# Mutating a minibinder against a RES domain-containing protein

The target was a RES domain-containing protein from the Terrabacteria group, possibly a single domain of the full protein.

Target sequence: MSHPIVNRYEEACQVIEDLGVVPLSNFIPGQPSLVSITQEAAWHTGTGTDPWLWRDRFAGEGVAAYGRFRAGKPLLISREIFPLVRCLLAPSETVADRYAAGILARPAARIYECVQGNEGIDVRTLRMLTGMQGTSDKRAFDGSLTDLQSTADIVISGISERLNEHGNKSGWNSTCYMLADHWMELHGIASVQFTREEAKTKLFAWIEQRWDESAIRYLERKFE

Starting binder, 87 residues: MMSKEELQAEMARLLLEGLGDDIDDLLDDDFDDDFDDDDLEEASDESLEFAVRMLRTAGSIDDIRDDPFYDELKAIIAGAARRVKSQ

The predicted pose of the binder on its target:
Amino acid sequence: MSHPIVNRYEEACQVIEDLGVVPLSNFIPGQPSLVSITQEAAWHTGTGTDPWLWRDRFAGEGVAAYGRFRAGKPLLISREIFPLVRCLLAPSETVADRYAAGILARPAARIYECVQGNEGIDVRTLRMLTGMQGTSDKRAFDGSLTDLQSTADIVISGISERLNEHGNKSGWNSTCYMLADHWMELHGIASVQFTREEAKTKLFAWIEQRWDESAIRYLERKFE
Amino acid sequence: MMSKEELQAEMARLLLEGLGDDIDDLLDDDFDDDFDDDDLEEASDESLEFAVRMLRTAGSIDDIRDDPFYDELKAIIAGAARRVKSQ
């Protein structure tokens, strides 16, 4: 079902609050996306109506968690339902335990520990501190970031400018990461203590009232 | 108003300026082996203009891949990145 076009950040915030999960692009059948609810001509204009500039602002203001969350592509998950989604996505084992059990690769464990010690770290500094700056390391590094987002261990926390030694902008900006627990604490979002099955039941009861059936089926497949 | 050739050159400049040595990160798993340079040369002015806007507002390499319009434009972007590398 289509959604009215929005032209302002605050209107997009309301859509995220109403729907609970909004993808950036049109990859969820039957679900509105940031693209589908906005004007294409506004994208990449660099102005206040540019939805591209809103993507990390939602996270920075605590409106929505921003990350891949098993979808492989960016999702915005409202502050209201993110605690419930975390119960569904997060393994019961810690990152350290998953690494010790051979379930989680060494690069992912290193990245998690680095983020934990440096909340809000930009991706270039993260690659440097984990020793993964080489061309041969890039796939393992990117795969590890995706894996940690899939289990909701980390989230995208913002975008930072790159500065040279003179304090001037140099190159493209960098994506920044936080632990999901830290992001929730920072924005006053309480954790909930549900089993995976309780969280699934509650989440799907919530979206059943709000979503098209094709979107519900998509999420059921991806969050299993 | 930029010509097609000027738009193609601007894309290459923006990629080099934004990524420098990291441009290989853009050309990894996301690029299919069946891509060729004809996509860049045959791109419409509208697609090239949009791609230039996208690259001017790019925040990071992760952003490029997660940009909602990336799948539509990635062949053009790959062609520009490969021209930078083949200098």

The site on the target combined aromatic residues (W43, H44, W52, W172, Y177) with basic ones (R55, R68, R124, R127, K138) and a few acids, including E40 and D142. All structures and outcomes here came from computer predictions, with no experimental confirmation. Below, target residues are always labelled as such, and all others belong to the binder.

## 1. D29S, L55Y, D71Y

This variant was worth a look because it impaired predicted binding. Y55 kept leucine's contact with target W172 and added a backbone hydrogen bond, but Y71 gave up a salt bridge to target K73. Position 29 made no lasting contact either way. The lost charge pair or the extra bulk at 55 may have been responsible.

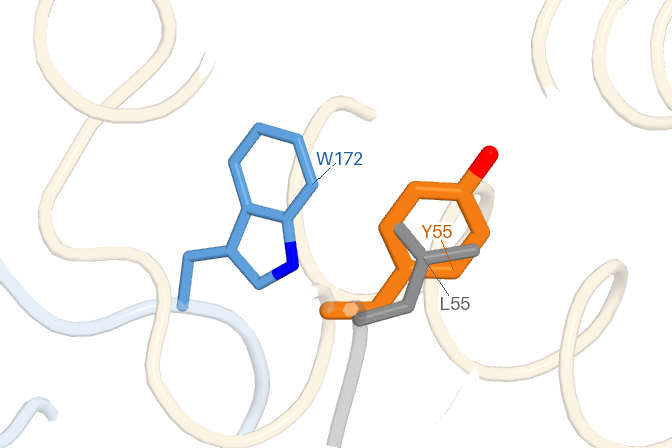
L55Y beside target W172, with the old side chain in gray, the new one in orange and the target in blue. Here and below, any dashes link polar atoms that lie close in one sampled model; the discussion ignores those that don't recur across predictions.

## 2. M54A

The predicted consequence of M54A was preserved binding. Alanine in helix 4 still touched target H44, suggesting that methionine's length added little. With no gain, the starting design was kept.

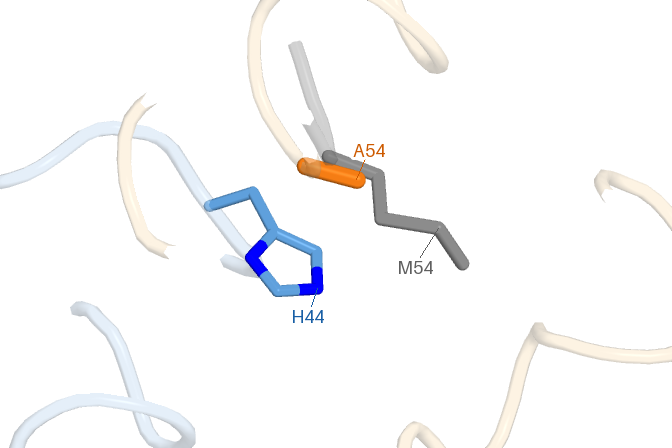
M54A beside target H44.

## 3. F50L, V52K, K85R

The F50L, V52K, K85R variant showed poorer predicted binding. F50 had rested against target H44, whereas leucine only grazed target W43 and H44, and F69 lost contact with target V35. Positions 52 and 85 stayed off the interface, making the missing ring the likeliest cause, though it was not tested alone.

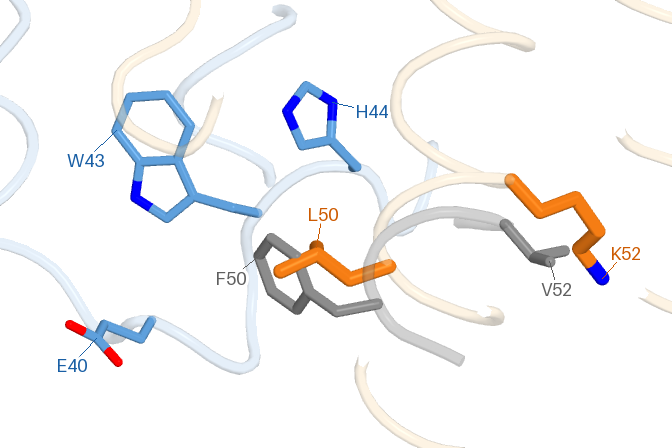
F50L and V52K with target E40, W43 and H44.

## 4. F50Y, A58R, R65A

Together, these mutations impaired modelled binding. Y50 still met target H44, and R58 stayed against target W172 while adding a backbone hydrogen bond to target N173. R65A removed a positive charge near target K138. Those changes looked harmless, but P68 lost target W52 and F69 lost target W43, which may have outweighed new contacts made by D66.

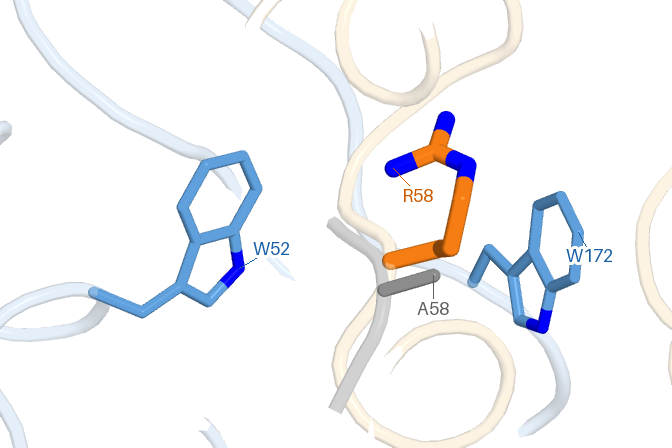
A58R with target W52 and W172.

## 5. D63I

The consequence of D63I was weakened predicted binding. This loop aspartate had touched target W52 and formed a salt bridge with target R55. Isoleucine lay against target W52 and T175, but that packing apparently did not repay the lost charge pair in this design.

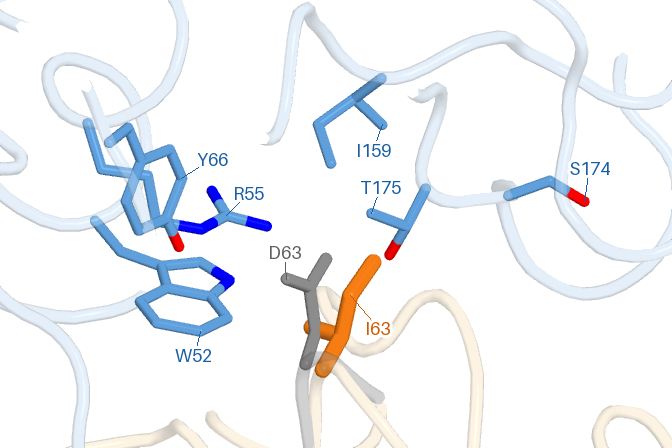
D63I among target W52, R55, Y66 and T175.

## 6. D28Q, P68S, D71E

This variant showed much poorer predicted binding. P68 had nestled among target L24, S25, V35, W43 and W52, while serine reached only target V35. E71 did not keep the salt bridge to target K73, and position 28 stayed out of contact. Replacing a rigid, nonpolar ring in a largely hydrophobic pocket was probably the main cost, although the mutations were not separated.

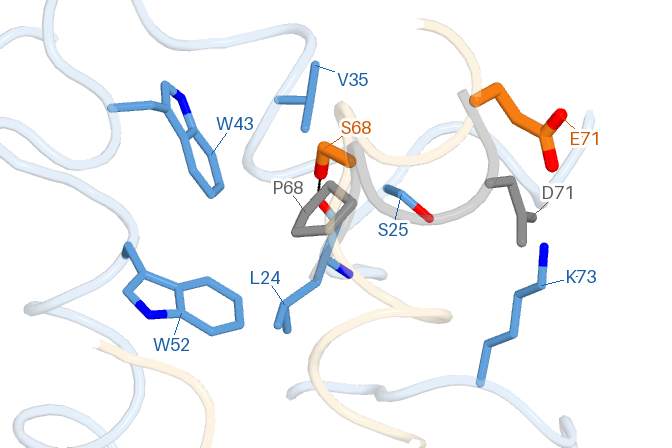
P68S and D71E with target V35, W43, W52 and K73.

## 7. L19F, D29Y, D66N

This combination was of interest because it hardly moved predicted binding. F19 only brushed target W172, Y29 gained contact with target R139, and N66 replaced the salt bridge to target R68 with a hydrogen bond. Small gains and losses may have cancelled, and none of the mutations was kept.

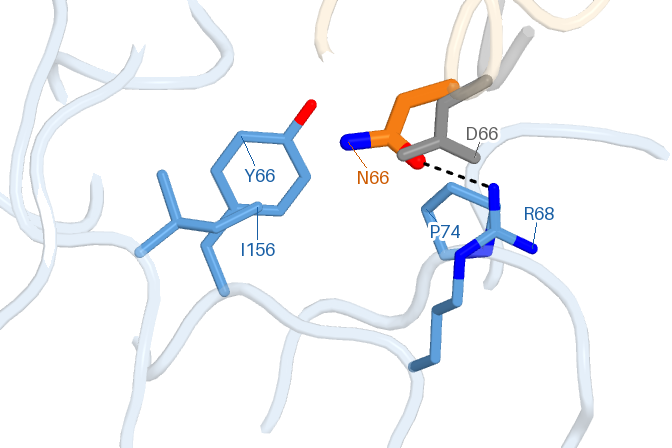
D66N with target Y66, R68, P74 and I156.

## 8. L19I, D62V, D71Q

The computed consequence of these mutations was weakened binding. I19 maintained contact with target W172, but V62 lost the hydrogen bond to target Y177 and Q71 lost the salt bridge to target K73. Either loss could have mattered, and removing the acid near target D142 did not rescue the variant.

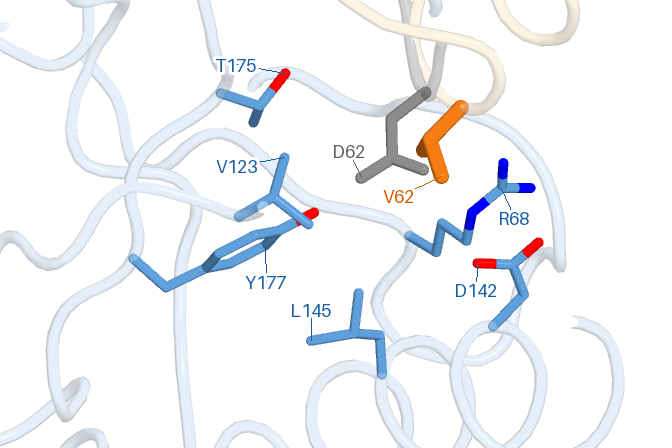
D62V with target R68, D142 and Y177.

## 9. A9R, M54Y, F69E

The A9R, M54Y, F69E variant showed far poorer predicted binding. F69, in helix 5, had covered target V35, E40 and W43, and glutamate held none of them. Y54 added contact with target W52 as P68 lost it, while R9 stayed off the interface. Exchanging a ring for an acid near target E40 was a plausible cause, though Y54 may also have displaced the proline.

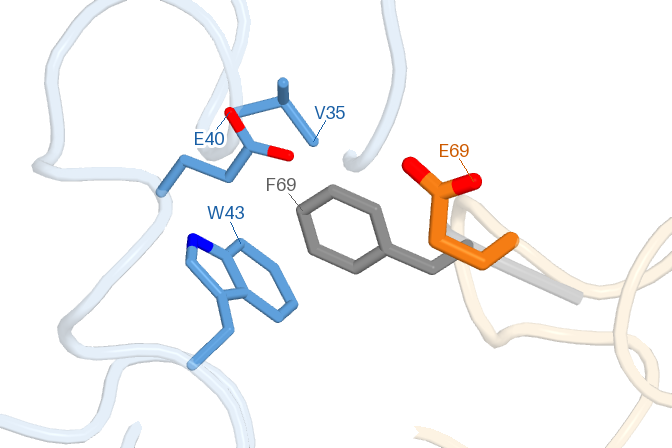
F69E with target V35, E40 and W43.

## 10. L19F

L19F alone left predicted binding about where it was. Both side chains leaned on target W172 from helix 1, suggesting that either hydrophobic shape would serve. The starting design remained the best design so far.

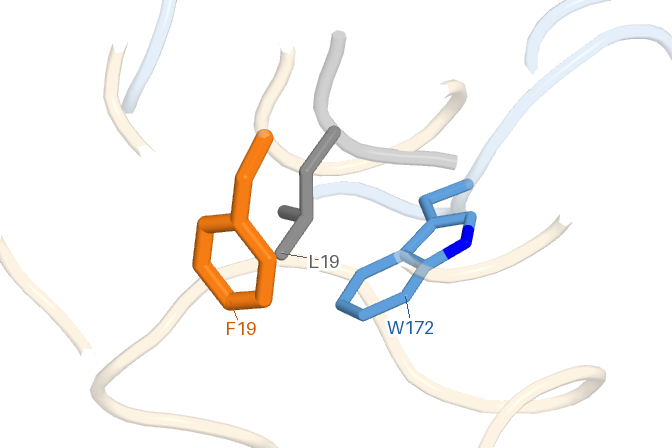
L19F beside target W172.

## 11. D25Y, F31A, G59S

The predicted consequence of these mutations was strengthened binding. In helix 2, D25 had formed a salt bridge with target R127 and touched target K138. Tyrosine instead lay against target R127, T135 and K138 and hydrogen bonded to the backbone of target Q133. An aromatic ring can pack well along long basic side chains, which may explain the gain.

S59 traded glycine's backbone hydrogen bonds with target N173 and S174 for a hydrogen bond to target R55, while still touching target N173. Position 31 had no stable contact before or after. All three mutations were carried forward as the best design so far.

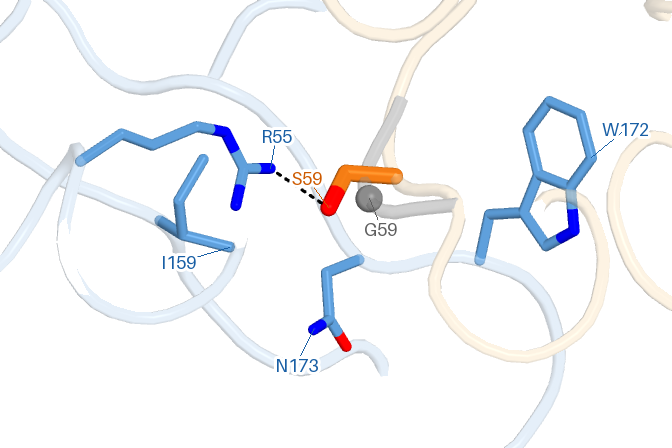
G59S with target R55, I159, W172 and N173.

## 12. L19R, D29T, R65M

This set deserved a look because it impaired predicted binding relative to the new design. R19 abandoned target W172 and put a positive charge near target R124 and R162. T29 and M65 removed salt bridges that had formed in the best design so far, to target K138 and D142 respectively. Y25 also lost target R127 and Q133, so several causes were possible.

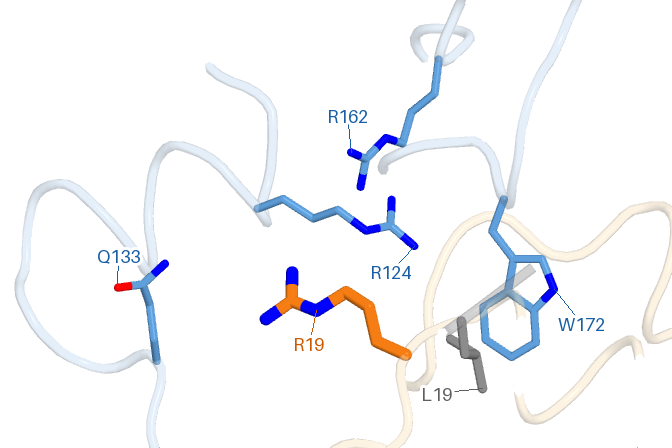
L19R with target R124, Q133, R162 and W172.

## 13. Q8R

The result of Q8R was preserved binding in the model. Neither residue at this helix 1 position engaged the target, and the mutation was not kept.

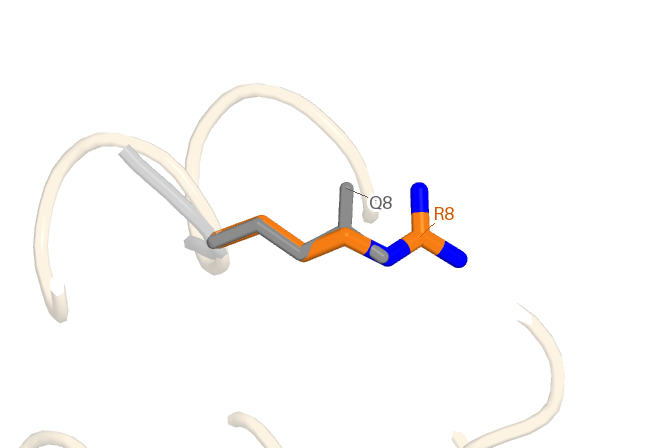
Q8R, with no target residue close enough to draw.

## 14. S59G

The S59G variant showed essentially unchanged predicted binding. Glycine gave up the hydrogen bond to target R55 and recovered a backbone one with target N173. This reversal suggested that the gain in variant 11 came from D25Y or F31A, with the contacts pointing to D25Y. S59 stayed in the design.

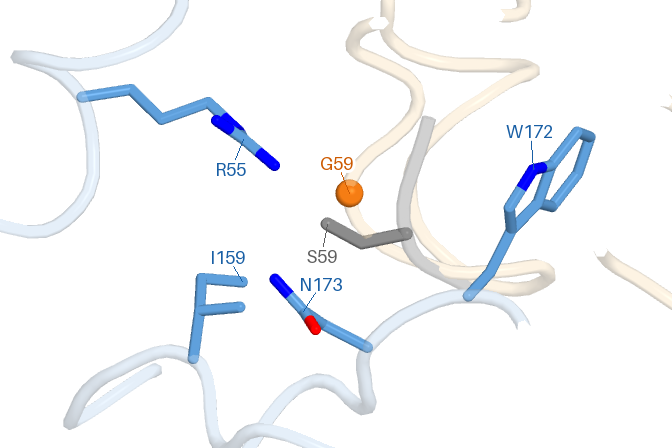
S59G with target R55, I159, W172 and N173.

## 15. F69W

F69W was informative because it scarcely shifted predicted binding. Tryptophan covered target V35, E40 and W43 as phenylalanine had, so the patch seemed to accept a larger ring without rewarding it. F69 was retained.

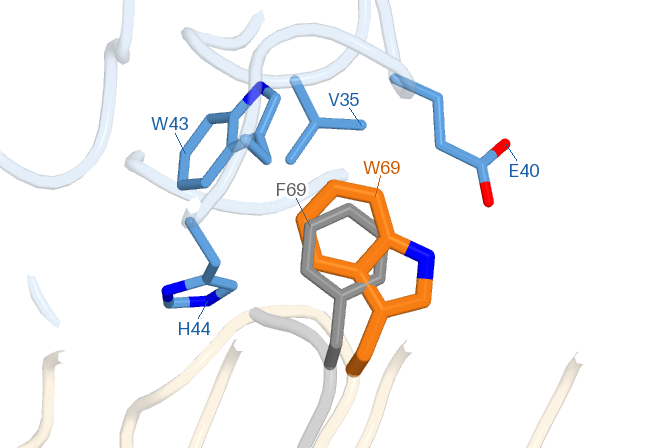
F69W with target V35, E40, W43 and H44.

## 16. D63V

The consequence of D63V was strengthened predicted binding, making it the best design so far. Valine gave up target W52 and the salt bridge to target R55, and settled against target T175. Nearby, S60 gained a hydrogen bond to the backbone of target T175, while D62 gained contact with target V123 and a hydrogen bond to target Y177.

Isoleucine had done worse here in variant 5, so hydrophobicity alone was no explanation. The smaller valine may have let the loop seat better, or S59, absent from that earlier variant, may have compensated by bonding to target R55.

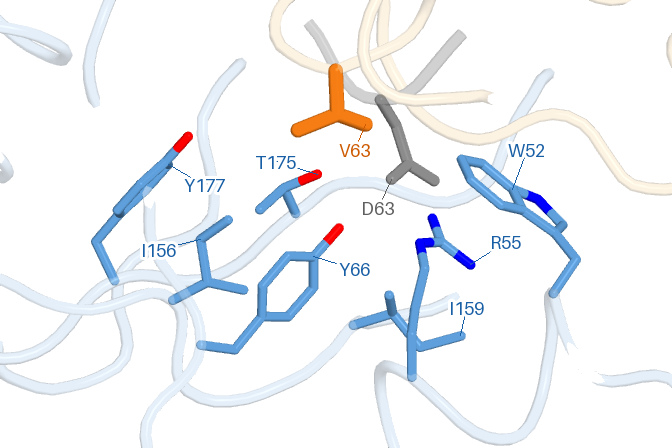
D63V among target W52, R55, T175 and Y177.

## 17. F50M, M54I, D62M

This variant showed much poorer computed binding. M50 only skimmed target E40 and H44, while I54 stayed against target H44. M62 left target V123 and Y177 for target D142 and L145, and S60 lost its backbone hydrogen bond with target N173. Both the missing ring and the disturbed loop were possible causes.

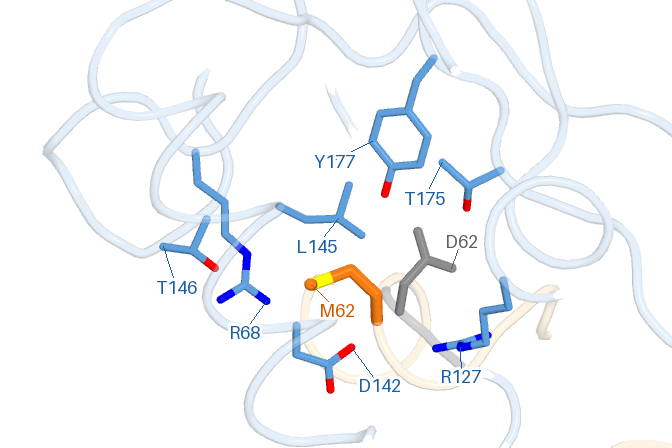
D62M with target R68, D142, L145 and Y177.

## 18. D62M

D62M alone was worth a look because it sharply impaired predicted binding. Methionine lost target V123 and the hydrogen bond to target Y177 without finding a stable partner, and S60 no longer bonded to the backbone of target T175. This mutation could therefore have accounted for the drop in variant 17, although that did not clear the other two. A short polar side chain seemed to help hold this loop in place.

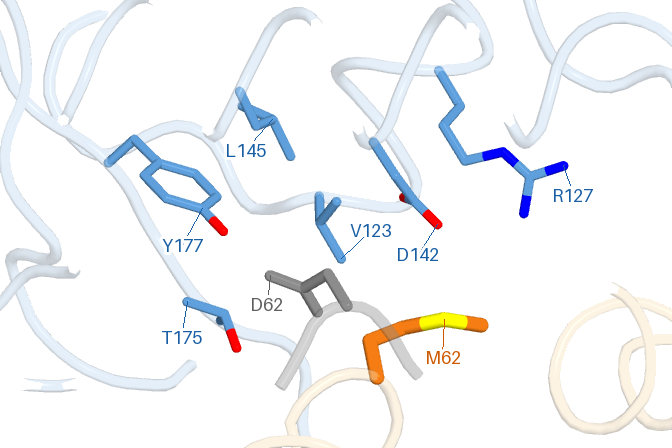
D62M with target V123, R127, D142 and Y177.

## What this target wants from a binder

The best design overall was variant 16, which carried D25Y, F31A, G59S and D63V and was predicted to bind better than the start.

Final sequence: MMSKEELQAEMARLLLEGLGDDIDYLLDDDADDDFDDDDLEEASDESLEFAVRMLRTASSIDVIRDDPFYDELKAIIAGAARRVKSQ

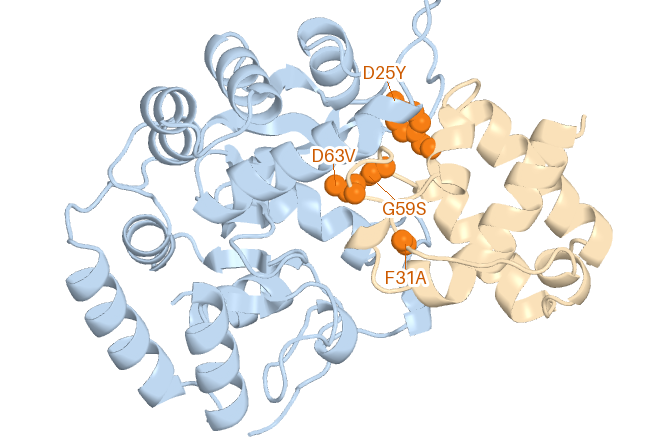
The final complex, with the target in pale blue, the binder in pale orange and side chains that differ from the start as orange spheres.

The predictions favored a closely fitted binder loop, with S60 hydrogen bonding to target N173 and T175 and aspartate at 62 bonding to target Y177. Valine helped at 63 once the other three mutations were present, whereas isoleucine hurt in the starting design. Position 59 accepted glycine or serine.

Around that loop, they favored proline at 68 against target W43 and W52, an aromatic ring at 69, phenylalanine at 50 beside target H44, and tyrosine at 25 along target R127 and K138. These preferences rested mostly on combined mutations and were less certain. Target W172 was covered by nonpolar L15, L19, L55, A58 and I64, with phenylalanine also tolerated at 19.

The clearest thing to avoid was methionine at 62. Combined variants also argued against serine at 68, an acid at 69, nonaromatic residues at 50, and a positive charge at 19 near the target's arginines.